# Editing a nanobody against a Flavobacterium DUF4402 protein

The target, a DUF4402 domain-containing protein from Flavobacterium: MKNLLKLILVTVALGFTANSKAQTLSTANASAGATIIVPMTLTEQNSLNFGSTNKKLGVAGSVVLSTADASRDFNGGVSGSSFGDPATNAVFNITGANDSSYAITLPSSITVMEPGSMTMTINELKIRFSGAAQDIAINEGSNSVSKMLNASGNDSFRLGGKLNIGSEQLAGSYSGTYSVTVDYN

The starting nanobody: EVQLVESGGGLVRAGGSLRLSCAASLRGLTLSKKFMGWFRQDPGKEREFVAAISWSRGRTSYPDSVKGRFTISKDNARNAVYLQMNNLKPEDTAVYYCAVGDVMTRDSKGYDYWGQGTQVTVSS

This is the structural model for those sequences.
Amino acid sequence: MKNLLKLILVTVALGFTANSKAQTLSTANASAGATIIVPMTLTEQNSLNFGSTNKKLGVAGSVVLSTADASRDFNGGVSGSSFGDPATNAVFNITGANDSSYAITLPSSITVMEPGSMTMTINELKIRFSGAAQDIAINEGSNSVSKMLNASGNDSFRLGGKLNIGSEQLAGSYSGTYSVTVDYN
Amino acid sequence: EVQLVESGGGLVRAGGSLRLSCAASLRGLTLSKKFMGWFRQDPGKEREFVAAISWSRGRTSYPDSVKGRFTISKDNARNAVYLQMNNLKPEDTAVYYCAVGDVMTRDSKGYDYWGQGTQVTVSS
Repeated sequence: MKNLLKLILVTVALGFTANSKAQTLSTANASAGATIIVPMTLTEQNSLNFGSTNKKLGVAGSVVLSTADASRDFNGGVSGSSFGDPATNAVFNITGANDSSYAITLPSSITVMEPGSMTMTINELKIRFSGAAQDIAINEGSNSVSKMLNASGNDSFRLGGKLNIGSEQLAGSYSGTYSVTVDYN
Repeated sequence: EVQLVESGGGLVRAGGSLRLSCAASLRGLTLSKKFMGWFRQDPGKEREFVAAISWSRGRTSYPDSVKGRFTISKDNARNAVYLQMNNLKPEDTAVYYCAVGDVMTRDSKGYDYWGQGTQVTVSS
């Protein structure tokens, strides 16, 4: 008597147990997502400025501008002048996402020009990150440098280089522009 | 402190392959914000950039002289980087150094910690 009722209930229960959770309650695990981007900023705090230079007639020279302190090393037919504004290394400030990897891209050389269209070239570009003891060279085949932003999403570097002054270089005020790019990588 | 130990150097015929390993031993540091690289040096010459990898994202960099032949990789569990060198040429003969730093750059001055080096010799 009890076994026959159990047999019938088992047949009906097998149908219900196979479907009991799936038929009376339906639950799915769904995904959600979003992407938030912290844009990078790049700010020039100081311009790259080689200051004023005296030039010996008919003798080429160069000026090396330090990344550390904007001191100048004069070579060949050139010497320092205190006329006008003091020399400055370029200073750049970077912001972005905390602890994120990024790259700096710089040109391997910079051209400056006076109003009469005579030029000079700045090359042998070097950067020094804030708190670093060493310069990093920027060359034609090596003009990109990767680093991590700090825990506050900040970084800073200084830029120096070598101004090349020709033997027949015209006196005047030389200026130009160059591109600095930062991007997450 | 970081200590680096290179291994896997040796003698190989031109066209052959080698795999270099660099195991990092760390005290109170992680590699998560570091960049690791391989440089090589002939006697009397400056160190030449060979490869670099970012620890965080595994981004790589190679000079044209080795691109397509050499592959840098990392193993997070072992704190190690590897350099797979294929189609080796006699001009690849050098002492190979592993390096770690805060900057990925081709300039060796961007790296703070260096291994002792491992000799690779490629015979013609």

The site comprises target strand residues D99, S101, F129 and S144 through N150, with loop residues Q134 through A137, S142 and N185. Numbering is sequential along each chain, not by an antibody scheme.

Every structure here, and every gain, loss or tie, is computed rather than measured. Each candidate is built from and compared with the template, the best design so far. Edits always belong to the binder.

## CDR3 and CDR1 along the target strand

Take D to R at position 102, R to L at 106 and G to S at 110. D102 and G110 only graze the target, while R106 touches target S142 and hydrogen-bonds to the G141 backbone. Does this make a weaker binder?

Prediction: Yes, much weaker. No reliable bound structure emerges, so the cause cannot be traced to one edit.

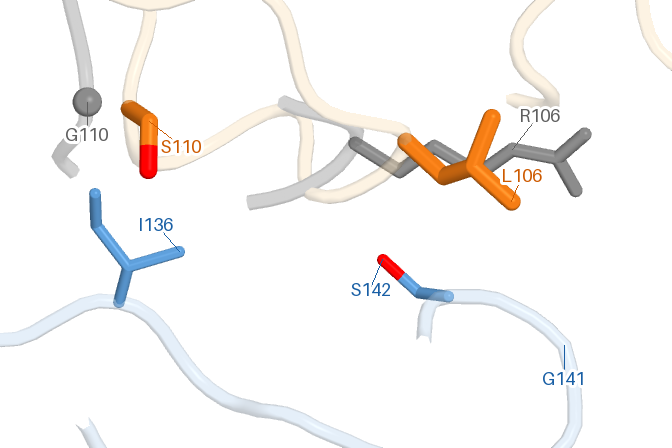
R to L at 106 and G to S at 110 near target I136, G141 and S142, with old side chains gray, new ones orange and target residues blue. The close-ups each come from a single predicted structure, whose polar contacts are dashed; the description keeps to bonds found in a majority of the models.

Consider T to P at position 30 and K to G at 33. T30 has no steady contact, while K33 lies against target M148 and forms a salt bridge with D99. Would binding be worse or better?

Prediction: Worse. P30 makes no contact either, and G33 only brushes M148. Losing the charge pair is the likely cost, though the proline may contribute.

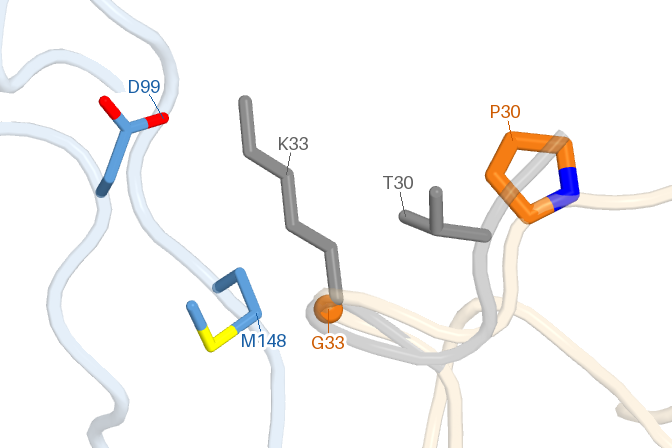
K to G at 33 and T to P at 30, with target D99 and M148.

Now try K to L at position 34, G to S at 101 and M to R at 104. Of these, only M104 holds the target, resting on S146 and sharing a backbone hydrogen bond with it. Which describes this candidate, stronger or weaker?

Prediction: Far weaker. The model cannot place the binder with confidence, leaving the cause open.

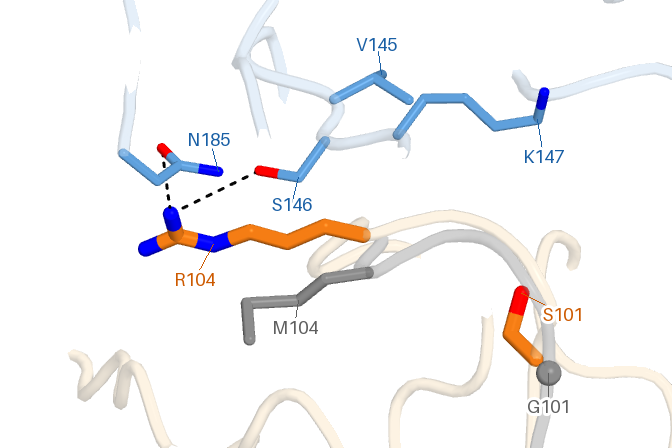
M to R at 104 and G to S at 101, with target V145, S146, K147 and N185.

Next come R to A at position 106 and D to W at 107. R106 bonds to target G141, and D107 touches I136 and bonds to the A137 backbone. Might these edits weaken binding?

Prediction: Yes, they do. A106 touches target S142 and W107 spreads over D135 through A137, but both hydrogen bonds vanish and binder V103 leaves I136. Broader contact apparently cannot repay those losses.

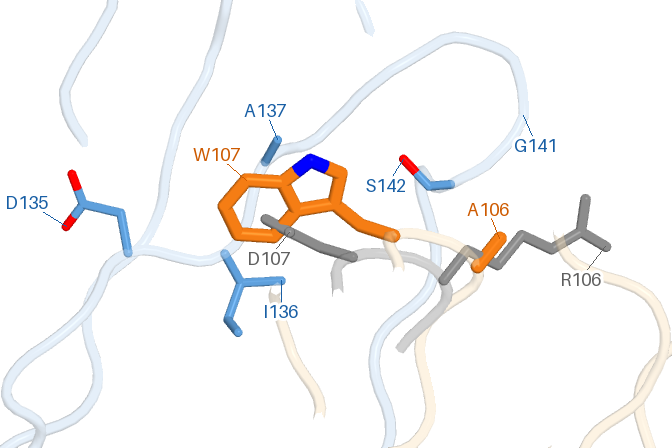
D to W at 107 and R to A at 106, with target D135, I136, A137, G141 and S142.

Suppose the only edit is M to F at position 104, the partner of target S146. Would that hurt or help?

Prediction: It hurts. F104 keeps both the backbone bond and the contact, and binder K109 reaches target Q134, but binder F35 loses S146. The rigid ring may fit less well than flexible methionine.

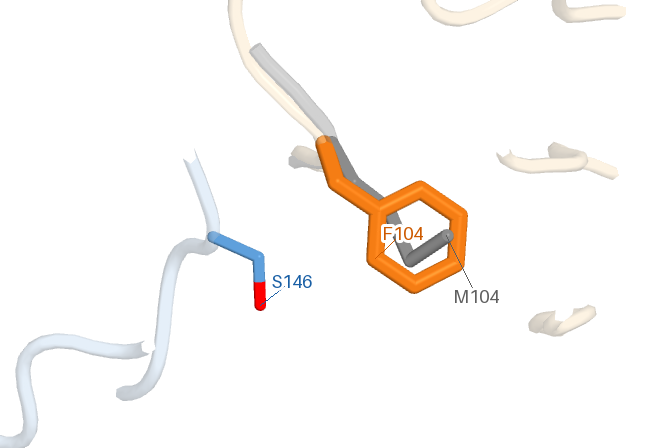
M to F at 104 beside target S146.

## The target loops and the neighbouring strand

Take R to T at position 106 and K to N at 109. R106 bonds to the target G141 backbone, while K109 skims Q134 and D135. Is this a stronger binder or a weaker one?

Prediction: Stronger. T106 hydrogen-bonds to target S142, and N109 meets Q134 and bonds to the D135 backbone. Short polar side chains seem to suit these loops, though neither edit is tested alone. This becomes the template.

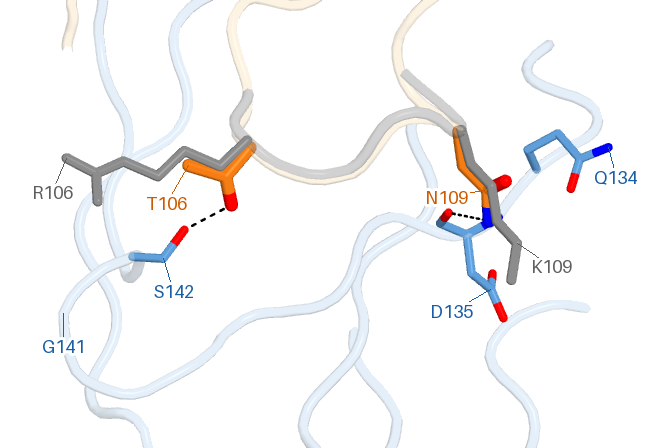
R to T at 106 and K to N at 109, with target Q134, D135, G141 and S142.

Consider F to Y at position 35 and T to V at 105. F35 covers target S146, K147 and M148, and T105 touches I136 and V145. Is the result weaker?

Prediction: Yes, weaker. V105 keeps its partners, but Y35 retains only K147, and binder M104 stops resting on S146. The added hydroxyl may displace the ring, although the valine cannot be cleared.

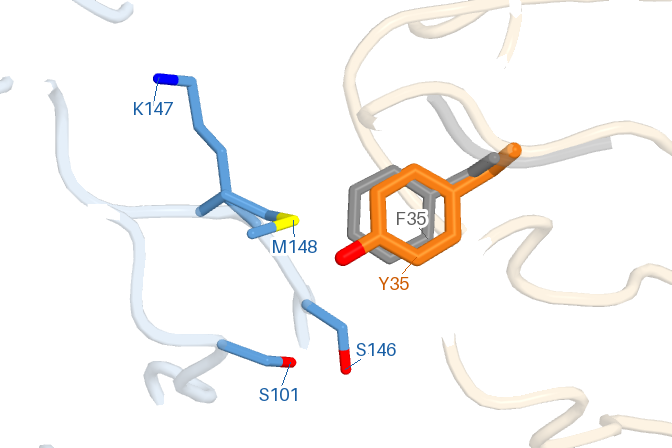
F to Y at 35, with target S101, S146, K147 and M148.

Now try R to N at position 57 and N to S at 109. R57 touches target N185 and bonds to its backbone, while N109 holds Q134 and D135. Would binding worsen or improve?

Prediction: Neither, it is about the same. N57 keeps the hydrogen bond, S109 mostly lets go, and binder S56 gains target M148. Position 57 may need a hydrogen-bond donor more than a charge. The template stays.

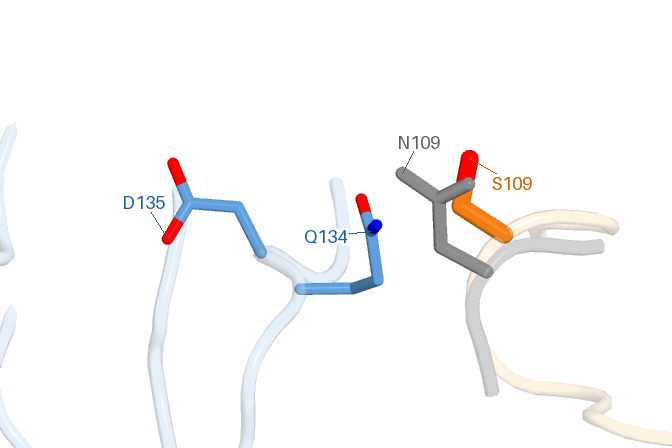
N to S at 109 near target Q134 and D135.

Next are M to S at position 104 and D to L at 107, where the old residues bond to the backbones of target S146 and A137. Stronger than the template, or weaker?

Prediction: Much weaker, with no dependable binding arrangement. Serine offers little packing surface and leucine's side chain cannot hydrogen-bond, so either could matter.

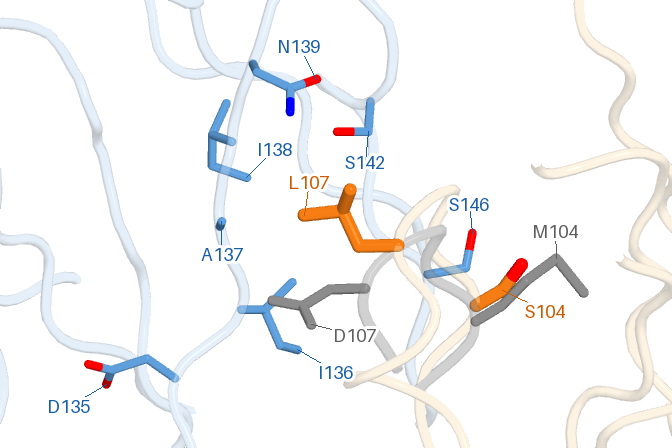
M to S at 104 and D to L at 107, with target I136, A137, S142 and S146.

Take G to N at position 110, where glycine just brushes target I136. Does this lone edit weaken binding?

Prediction: Yes, greatly. N110 gains I136, but binder T105 loses it, and K33 no longer lies against target D99 and M148. A side chain here probably shifts how the whole binder sits.

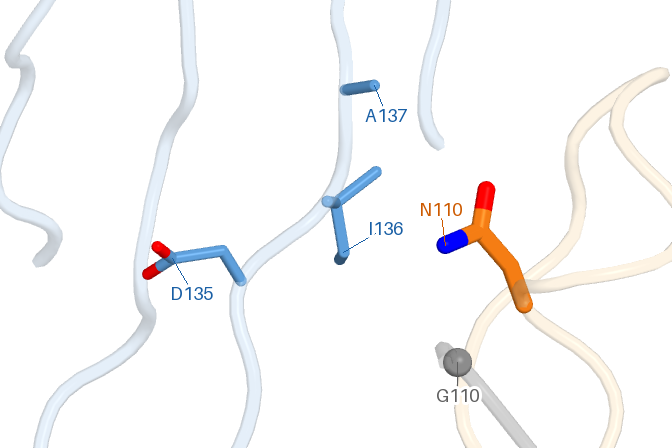
G to N at 110, with target D135, I136 and A137.

## CDR2 and the surrounding interface

Consider R to F at position 59, where arginine rests against target N185. Would binding be worse or better?

Prediction: Better. F59 only grazes target S146 and N185, so the contacts do not explain the gain. The edit joins the template.

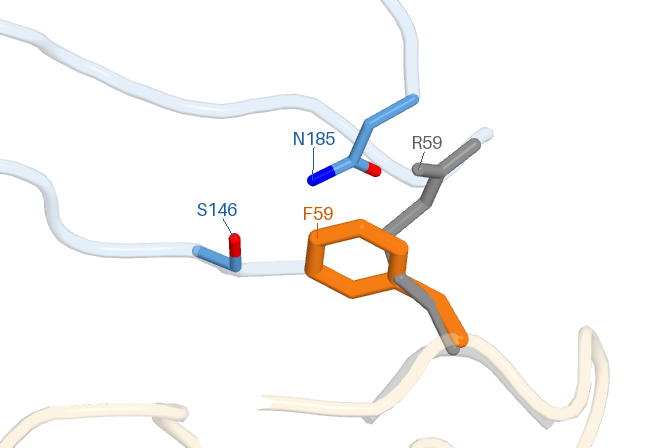
R to F at 59, with target S146 and N185.

Now try F to P at position 35 and F to Y at 59. F35 covers target S146 through M148, and F59 lightly meets S146 and N185. Is this candidate stronger or weaker?

Prediction: Far weaker. Neither new residue keeps a steady contact. Binder W55 gains target S101, S146 and K147, but K33 loses its salt bridge and M104 and T105 each lose a contact. Removing the ring at 35 plausibly rearranges the interface.

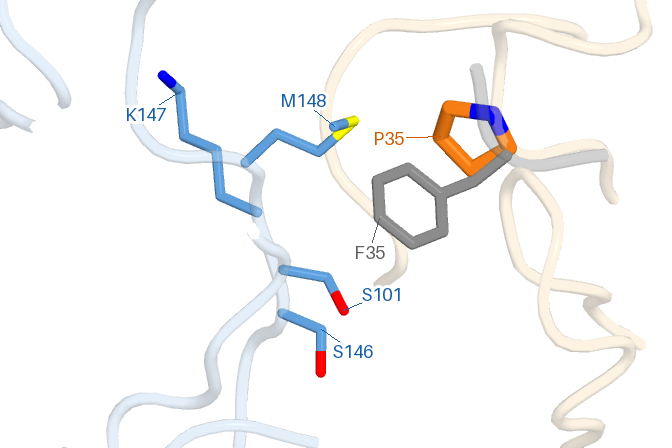
F to P at 35, with target S101, S146, K147 and M148.

Take F to S at position 35, R to E at 57 and G to P at 110. The old residues respectively cover target S146 through M148, bond to N185 and skim I136. Is binding weakened?

Prediction: Yes, severely. No trustworthy complex forms in the model, and any of the three could be responsible.

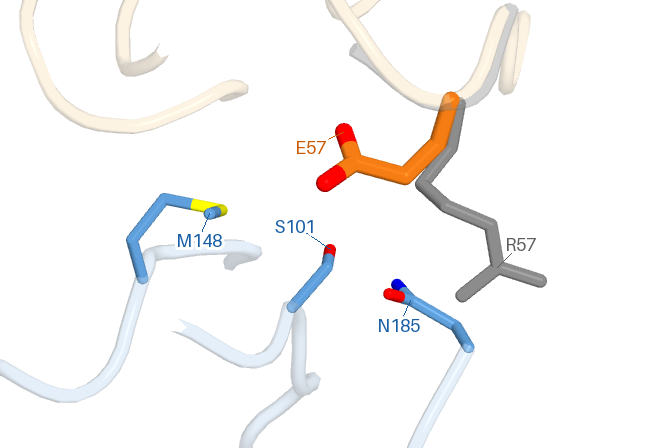
R to E at 57, laid onto the earlier design's pose, with target S101, M148 and N185.

Next are K to N at position 33, V to L at 103 and D to W at 107. K33 pairs with target D99, V103 sits against F129 and K147, and D107 holds I136 and A137. Would these hurt or help?

Prediction: They hurt badly, and the binder's placement becomes uncertain. Two polar anchors change along with a hydrophobic contact, so the effects cannot be separated.

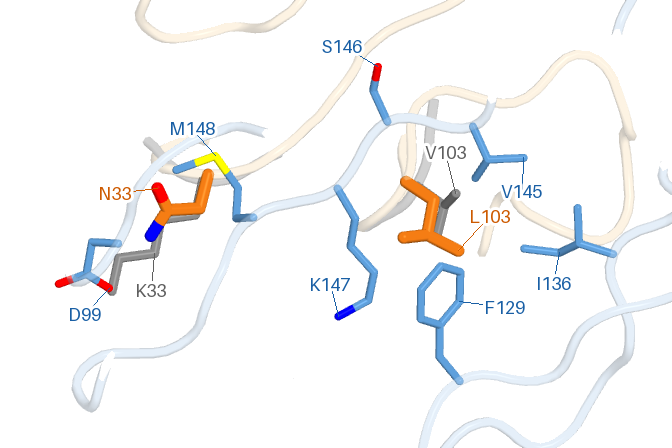
V to L at 103 and K to N at 33, laid onto the earlier design's pose, with target D99, F129, I136 and K147.

Consider M to Y at position 104 and D to I at 107, replacing the partners of target S146 and A137. Stronger or weaker?

Prediction: Much weaker, without a credible bound structure. This is consistent with the earlier edits at both positions, though it isolates neither.

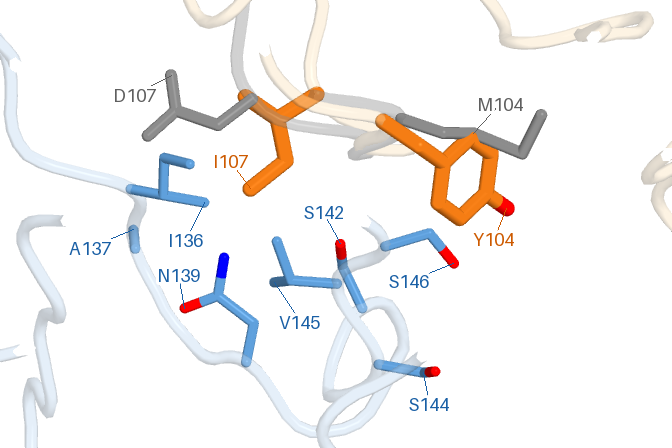
D to I at 107 and M to Y at 104, with target I136, A137, S142 and S146.

Suppose we make R to P at position 57, where arginine bonds to the target N185 backbone. Is the binder weaker?

Prediction: Yes, weaker. P57 has no steady contact. Unlike arginine or asparagine, proline cannot donate a hydrogen bond, which likely matters here.

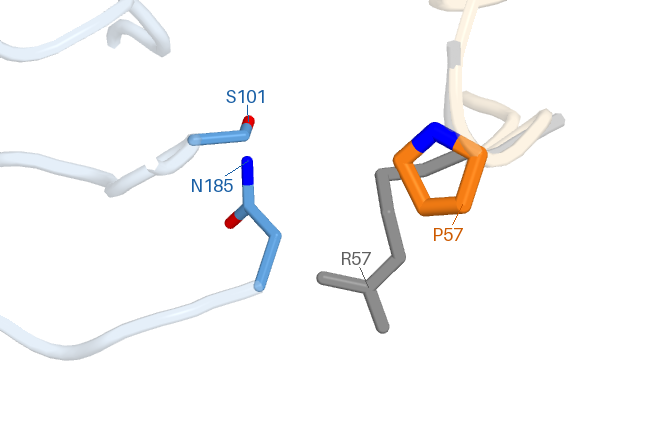
R to P at 57, with target S101 and N185.

## The CDR1 patch and the interface rim

Now try L to F at position 29, K to R at 33 and K to S at 34. Only K33 steadily engages the target, through D99. Would binding worsen or improve?

Prediction: It improves. R33 keeps the salt bridge, lies against target M148 and bonds to the M148 and L149 backbones, while binder N109 releases Q134 and D135. F29 and S34 make no steady contact. Arginine's extra donors are a plausible reason, though the edits are not separated. All three enter the template.

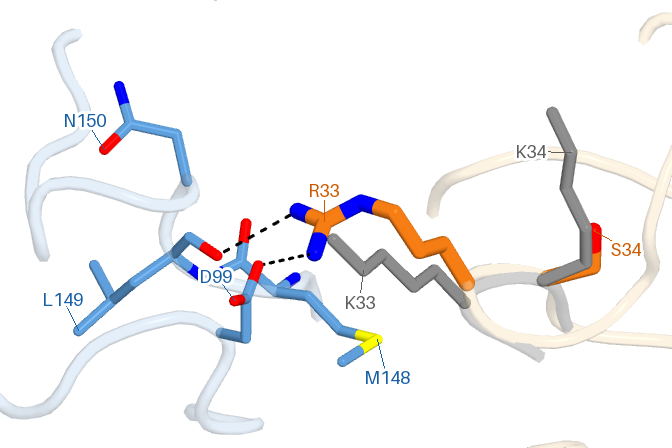
K to R at 33 and K to S at 34, with target D99, M148, L149 and N150.

Take F to K at position 59 and G to F at 110. F59 now rests on target S146 and N185, and G110 grazes I136. Is this candidate stronger or weaker?

Prediction: Far weaker. K59 keeps only N185, and F110 covers target Q134 through I136. Binder R33 loses its bond to M148, R57 touches N185 without bonding, and V103 leaves I136. As with asparagine, bulk at 110 seems to disturb distant anchors, though K59 may contribute.

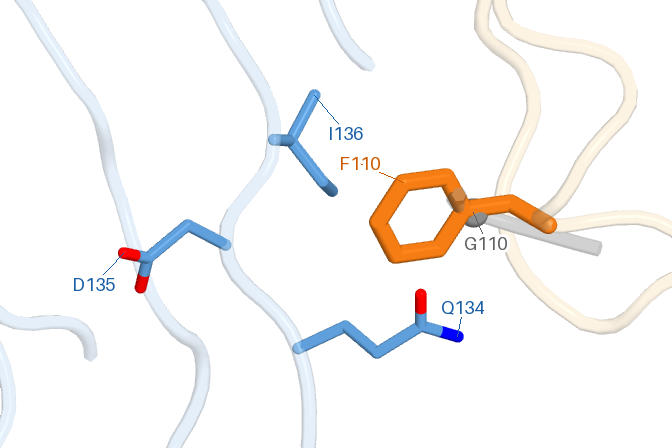
G to F at 110, with target Q134, D135 and I136.

## What the target wants

The best design carries F29, R33, S34, F59, T106 and N109. It is predicted to bind far better than the start, with a confidently modelled interface.

Its sequence: EVQLVESGGGLVRAGGSLRLSCAASLRGFTLSRSFMGWFRQDPGKEREFVAAISWSRGFTSYPDSVKGRFTISKDNARNAVYLQMNNLKPEDTAVYYCAVGDVMTTDSNGYDYWGQGTQVTVSS

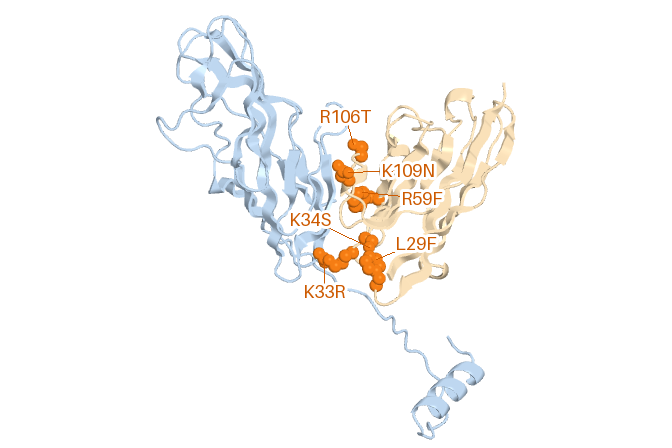
The final complex, with the target pale blue, the binder pale orange and side chains that differ from the start as orange spheres.

The predictions favor a positive residue at binder position 33, arginine in the best design, to pair with target D99 and reach the nearby backbone. They favor F35 across target S146 through M148 and flexible M104 beside S146, with compact V103 and T105 retained against the hydrophobic I136 region.

At the edges, they favor a hydrogen-bond donor at 57 for target N185, phenylalanine over arginine at 59, a small polar residue at 106 for S142, and D107 for the A137 backbone. Contacts from 109 appear dispensable.

They disfavor replacing G110, placing a ring at 104 or proline at 57, and, in combined edits, replacing F35 or making 107 hydrophobic. On this target, a new contact seems worth little if it dislodges the existing anchors.